# A helical minibinder against biotin carboxyl carrier protein

Our target is the biotin carboxyl carrier protein of bacterial acetyl-CoA carboxylase: MDIKEIRQLIKIVETSNINEFEIEEKDKRIKITKQSEGTVTVAQAPVMAAPAPAAAPVPAATPAPAPAESAPAAKPKSDKLVEVRSPMVGTFYRAPAPDADPYTEVGKSVKSGDVLCIVEAMKLMNEIESEVSGKVVDILVENAQPVEYNQVLFVIEKE

We start from this 81-residue, three-helix minibinder: SHYEKNAMIILMLKIMIALFRAYRKSPSLFSKKAAKILFKLARRIRKKVLKKALENEEIREAFMEFKEDYRLFKKEYKKNN

In silico complex, binder last:
Amino acid sequence: MDIKEIRQLIKIVETSNINEFEIEEKDKRIKITKQSEGTVTVAQAPVMAAPAPAAAPVPAATPAPAPAESAPAAKPKSDKLVEVRSPMVGTFYRAPAPDADPYTEVGKSVKSGDVLCIVEAMKLMNEIESEVSGKVVDILVENAQPVEYNQVLFVIEKE
Amino acid sequence: SHYEKNAMIILMLKIMIALFRAYRKSPSLFSKKAAKILFKLARRIRKKVLKKALENEEIREAFMEFKEDYRLFKKEYKKNN
């Protein structure tokens, strides 16, 4: 769990009308209270034992060159083209079921968070969502075809 | 250790599930800003945890529950925004 994620959780609690948030596990309890400062000041310490990050990963710069994302400019390319890549190895499906309509098609508009397809592996069906709102420009994979990690699935023109 | 990292991931998923359910039960408890932060955080966590869910059965089970509640949260979030 990253410190950035913890800050975002605290901000959600701070900006909402939730006064108390409690999660209880078998041998652990976490409680966040949005009360007067006299007591809450103690909670500036982590509510749970934060794991100390052991090693700073040295991100070896990986200019291990991914193929250039720029294709030949057949159409005026906007700097707003966004590639949607598979987060896992699996099988690509355009619809939730064999007799269902596809989630989307080339030329359709999508909003951030809309499901574009499914990539399935092991028993885990992972819905791939659009990162941006825009129009689907291209679909680079056919239904029921295998895909690799980080393979481009869709190209979306961001609005 | 691996055990501690996995337990923290499962805890994070359970926290997110609780927030999704709180939003569905009472969306008015969340400001527009809070709901947007929750949505963005949920998407980040979903991507971050996926690889570990493929490798670990306990995380996978928690992740599948997270995905179900996330789907329901998204449906309600889109109604209100």

The site has two faces. On one, the target's N-terminal helix and neighbouring strands offer hydrophobic residues, including Leu9, Ile12 and Phe21. On the other, its Pro87, Met88 and Leu124 form a nonpolar patch alongside the acidic Asp114, Glu129 and Glu131.

Nothing here is measured: all structures and binding effects are computed predictions. We compare each variant with the incumbent, the best design so far.

## The Met88 patch and the target's N-terminus

We begin with Ala18Leu/Leu50Arg. The binder's Ala18 rests against target Phe21, and its Leu50 against target Pro87, Met88 and Asn126. This variant's predicted affinity decreases. The complex cannot be modelled reliably, so we have no new contacts to inspect. Crowding at position 18 or charge on a nonpolar patch could be responsible.

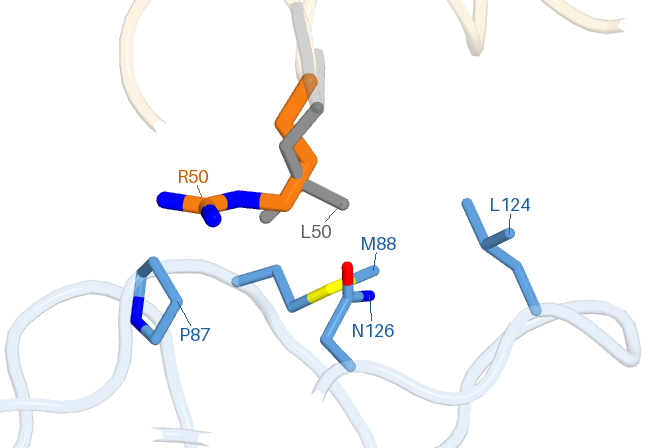
Leu50Arg, with the old side chain gray, the new one orange, and target Pro87, Met88, Leu124 and Asn126 blue. Dashes in these pictures mark polar contacts in a single prediction; the description keeps to bonds found in a majority of the models.

Next, Met12Ile replaces a helix 1 methionine that touches target Met1 and Glu5. Here the replacement keeps computed binding steady, and the incumbent stays. Ile12 reaches only Met1, but gains elsewhere, including a salt bridge from binder Lys48 to target Asp2, may compensate.

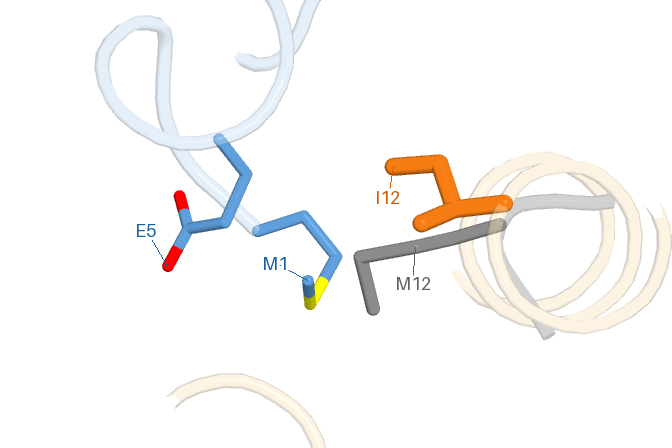
Met12Ile beside target Met1 and Glu5.

Leu50Phe/Lys78Gln changes the leucine on the Met88 patch and a helix 3 lysine that pairs with target Asp114. Relative to the incumbent, it is predicted to be detrimental to binding. No trustworthy complex emerges. The ring may fit poorly, or neutral glutamine may cost a useful salt bridge; we cannot separate the two.

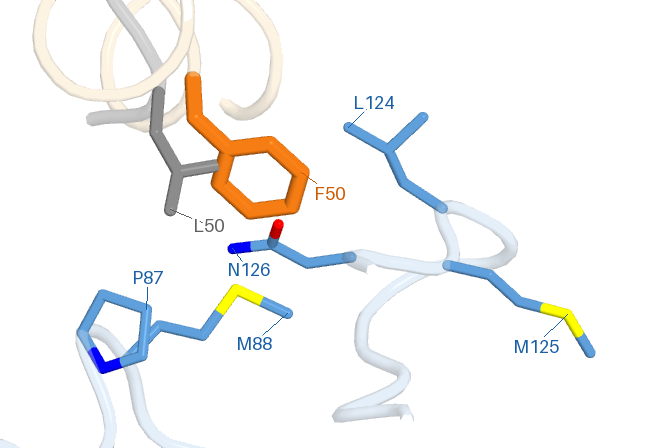
Leu50Phe with target Pro87, Met88, Leu124, Met125 and Asn126.

## The acidic surface and the target's helix

Now take Lys78Arg alone, at that same contact with target Asp114. The variant's predicted affinity increases, and it becomes the incumbent. Arginine keeps the salt bridge. Its longer reach and broad guanidinium group may suit the carboxylate better, although the contacts show no obvious gain.

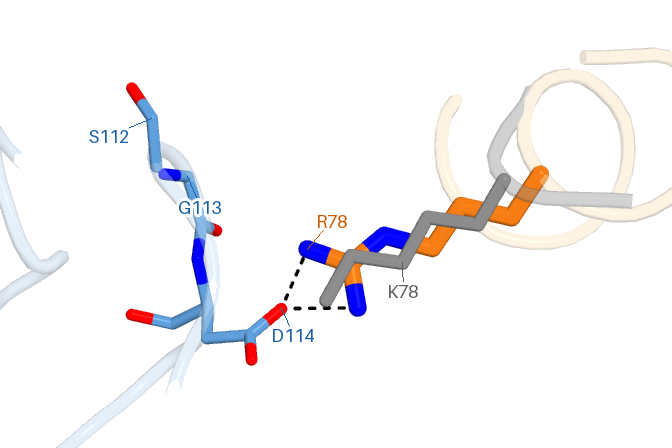
Lys78Arg near target Ser112, Gly113 and Asp114.

Arg43His alters a helix 2 arginine that forms salt bridges with target Glu129 and Glu131, and hydrogen bonds with Ser112 and the backbone of Ser130. Here the replacement sharply lowers predicted binding, and the binder's placement becomes uncertain. Histidine, shorter and mostly neutral, probably cannot sustain that network.

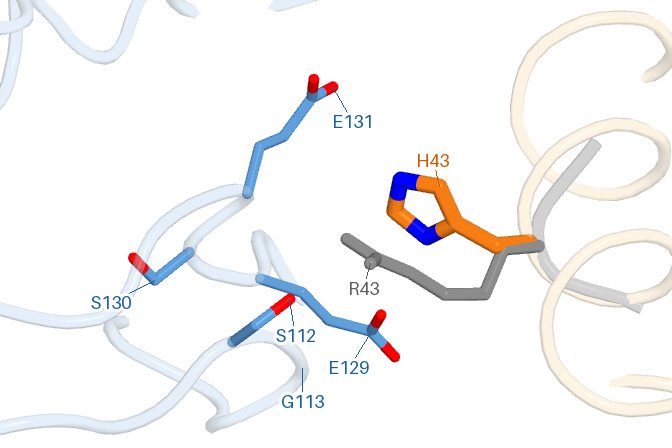
Arg43His among target Ser112, Gly113, Glu129, Ser130 and Glu131.

Consider Met12Phe/Phe39Tyr. In the incumbent, Met12 touches target Met1 and Leu9, while Phe39 only grazes target Ser112 and Gly113. The pair is predicted to benefit binding, and we carry both forward. Phe12 lies against target Met1, Glu5, Ile6 and Leu9, whereas Tyr39 remains peripheral. Fuller coverage of the target's helix is the likelier explanation, but neither replacement is tested alone.

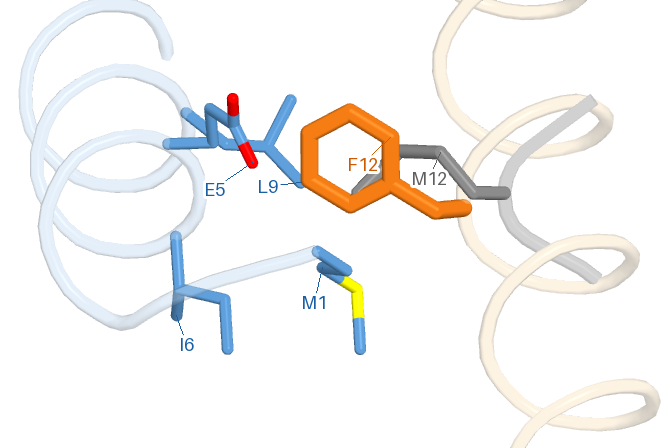
Met12Phe against target Met1, Glu5, Ile6 and Leu9.

Arg43Glu/Arg71Lys changes the arginine bridging target Glu129 and Glu131, plus another that brushes target Glu127. The variant's computed affinity decreases steeply, with no dependable bound structure. Repulsion between the new glutamate and the target's acids seems likely, though Arg71Lys may contribute.

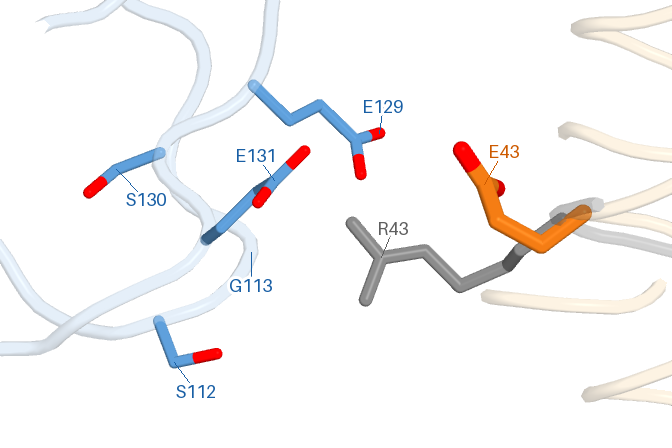
Arg43Glu with target Ser112, Glu129, Glu131 and their neighbours.

Ile37Gln replaces a helix 2 isoleucine lying against target Lys11 and Ile12. Here modelled binding holds steady, so we keep the incumbent. Gln37 retains the Ile12 contact, and binder Leu41 now reaches Ile12 too. This position apparently tolerates a polar tip.

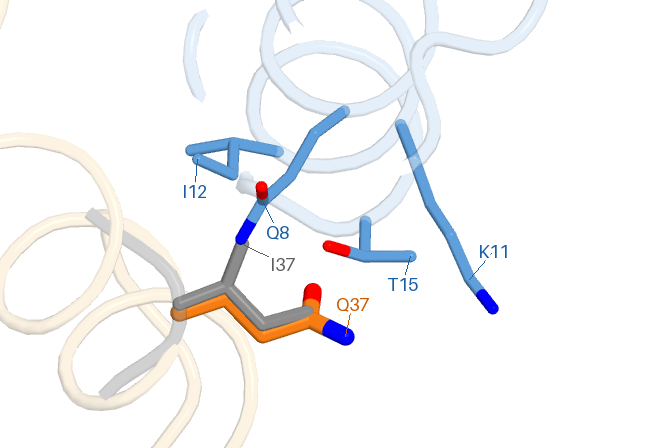
Ile37Gln alongside target Gln8, Lys11, Ile12 and Thr15.

Then comes Leu38Asn/Arg78Glu. Binder Leu38 touches target Ile12, while Arg78 engages target Asp114 and the backbone of Ser112. The combination is expected to be detrimental to binding. Asn38 still meets Ile12, but Glu78 finds no lasting partner. Charge reversal plausibly explains the loss, though a polar amide against isoleucine could also cost something.

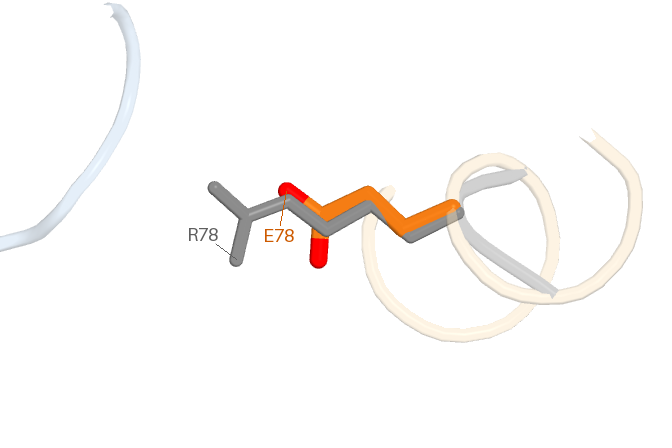
Arg78Glu, with the old binder superimposed on the new pose and no target residue near enough to draw.

## Around the target's Leu124 and Leu9

Lys67Asn shortens a helix 3 side chain that hydrogen-bonds to the backbone of target Met125. The variant's predicted affinity increases, making it the incumbent. Yet that hydrogen bond disappears, and Asn67 only skims target Leu124. Elsewhere, binder Arg60 gains contact with target Met122 while some other packing is lost. The binder may settle differently, but the contacts do not clearly explain the gain.

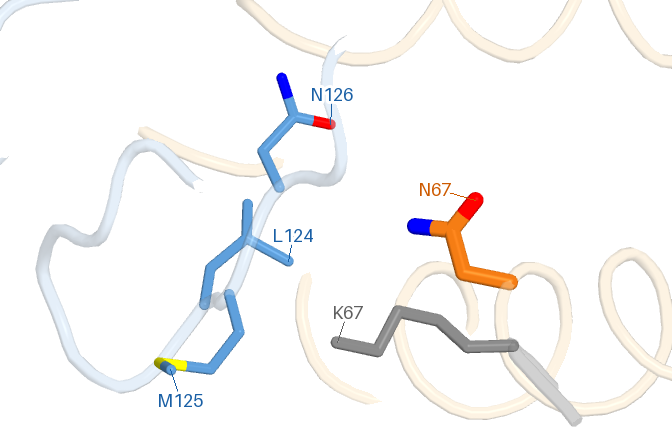
Lys67Asn beside target Leu124, Met125 and Asn126.

Met16Trp enlarges a helix 1 residue that scarcely reaches target Leu9. Here the replacement lowers predicted binding. Tryptophan does press against Leu9, but binder Ile15 loses its own contact there. The bulky ring may simply displace a better-fitting neighbour.

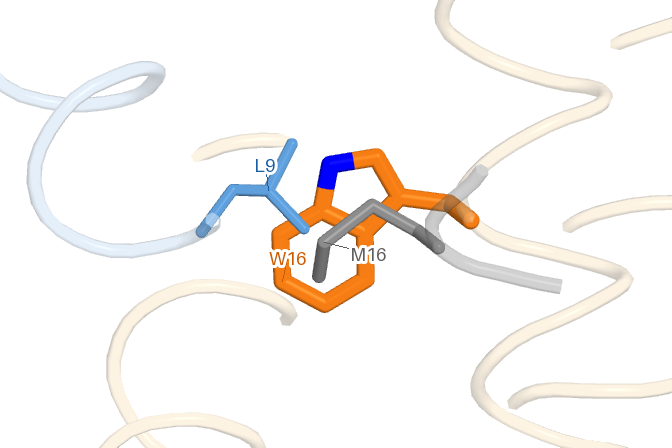
Met16Trp next to target Leu9.

## Around the target's Glu129 and Asn17

Tyr70Arg replaces a helix 3 tyrosine that both lies against target Glu129 and hydrogen-bonds to it. Relative to the incumbent, it is predicted to be strongly detrimental to binding. Arg70 makes a salt bridge with Glu129, but binder Arg43 loses its bridge to that residue. Another positive charge probably competes for a carboxylate that is already well served, and the ring's packing is gone too.

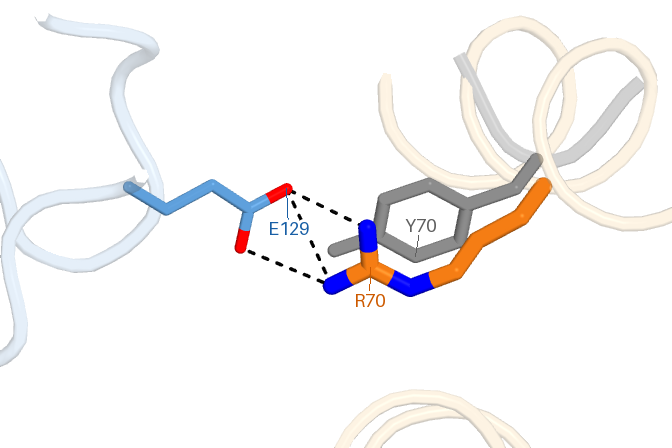
Tyr70Arg beside target Glu129.

Met16Trp/Lys74Phe combines the replacement near target Leu9 with one at a lysine that engages target Glu129 and the backbone of Gly113. The variant's expected affinity decreases greatly, and its bound arrangement is unresolved. Phenylalanine can make neither polar interaction, which probably explains why the drop exceeds that of Met16Trp alone.

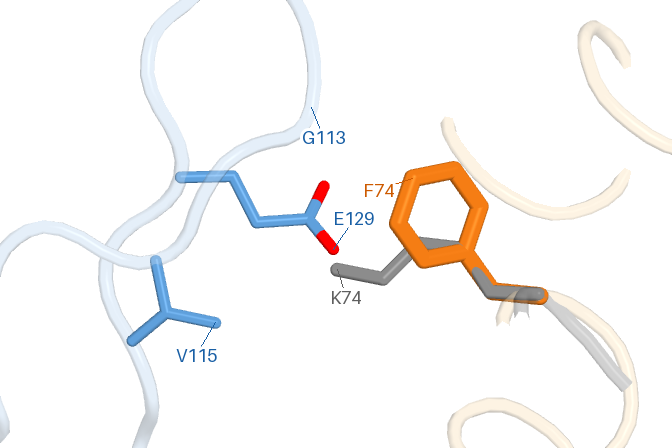
Lys74Phe, overlaid on the earlier design's pose, with target Gly113, Val115 and Glu129.

Tyr70Gln/Lys74Tyr changes both helix 3 partners of target Glu129. Here the pair lowers computed binding severely, leaving no reliable view of the interface. Losing the ring at position 70, the charge at position 74, or both may leave that glutamate poorly matched.

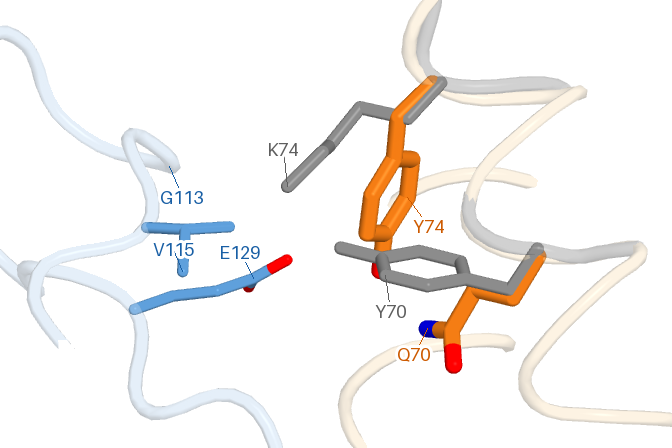
Tyr70Gln/Lys74Tyr, overlaid on the earlier design's pose, with target Gly113, Val115 and Glu129.

Arg43Asn puts an amide where arginine reaches target Ser112, Glu129, Ser130 and Glu131. It is predicted to be highly detrimental to binding, and the binder cannot be placed with confidence. Taken with histidine and glutamate, this suggests that polarity alone is insufficient at position 43: length and positive charge seem to matter.

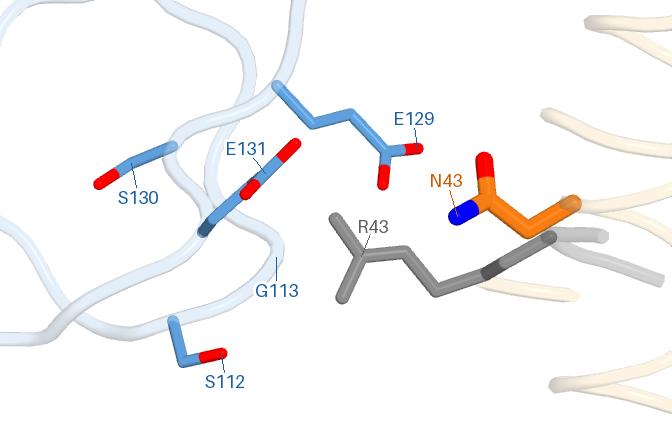
Arg43Asn among target Ser112, Gly113, Glu129, Ser130 and Glu131.

Leu29Tyr/Lys74Asn spans both faces. Leu29, in a binder loop, touches target Asn17 and shares a backbone hydrogen bond with it, while Lys74 engages target Gly113 and Glu129. The variant's predicted affinity decreases sharply, and no convincing complex results. Losing Lys74 is a plausible cause, consistent with the other variants there, but that lysine is never replaced alone and Tyr29 could also interfere.

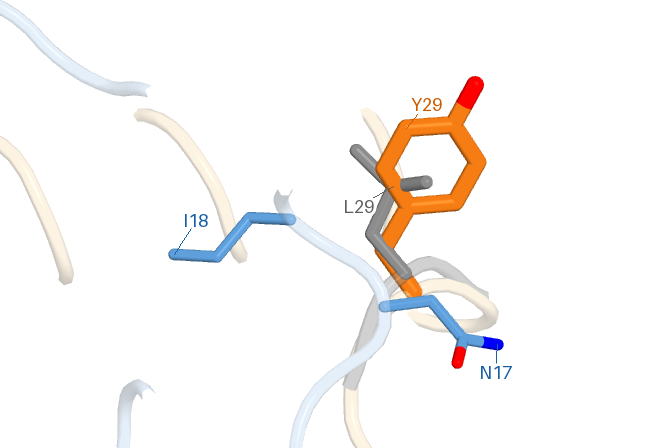
Leu29Tyr near target Asn17 and Ile18.

## The whole interface

The best design overall carries Met12Phe/Phe39Tyr/Lys67Asn/Lys78Arg and is predicted to bind far better than the start, in a confidently modelled complex.

Its sequence is: SHYEKNAMIILFLKIMIALFRAYRKSPSLFSKKAAKILYKLARRIRKKVLKKALENEEIREAFMEFNEDYRLFKKEYRKNN

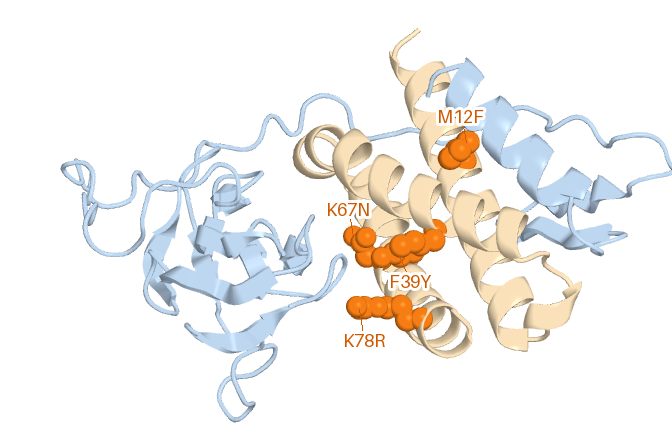
The final complex, with the target pale blue, the binder pale orange, and side chains that differ from the start as orange spheres.

So what does this target want? Against its N-terminal helix and nearby strands, the predictions favor a hydrophobic surface, supplied by binder Phe12, Ile15, Phe30, Ala34, Leu38 and Leu41. The support for Phe12 comes jointly with Tyr39. Position 37 accepts glutamine, while tryptophan at 16 is best avoided.

On the other face, they favor keeping binder Leu50 on the nonpolar patch, and asparagine over lysine at 67. Around target Glu129 and Glu131, they favor arginine at binder position 43, tyrosine at 70 and probably lysine at 74, with arginine at 78 facing target Asp114. Every one of the largest predicted losses involves position 43, 70 or 74. Avoid shortening, neutralizing or reversing the positive side chains there, and avoid trading the tyrosine for yet another charge.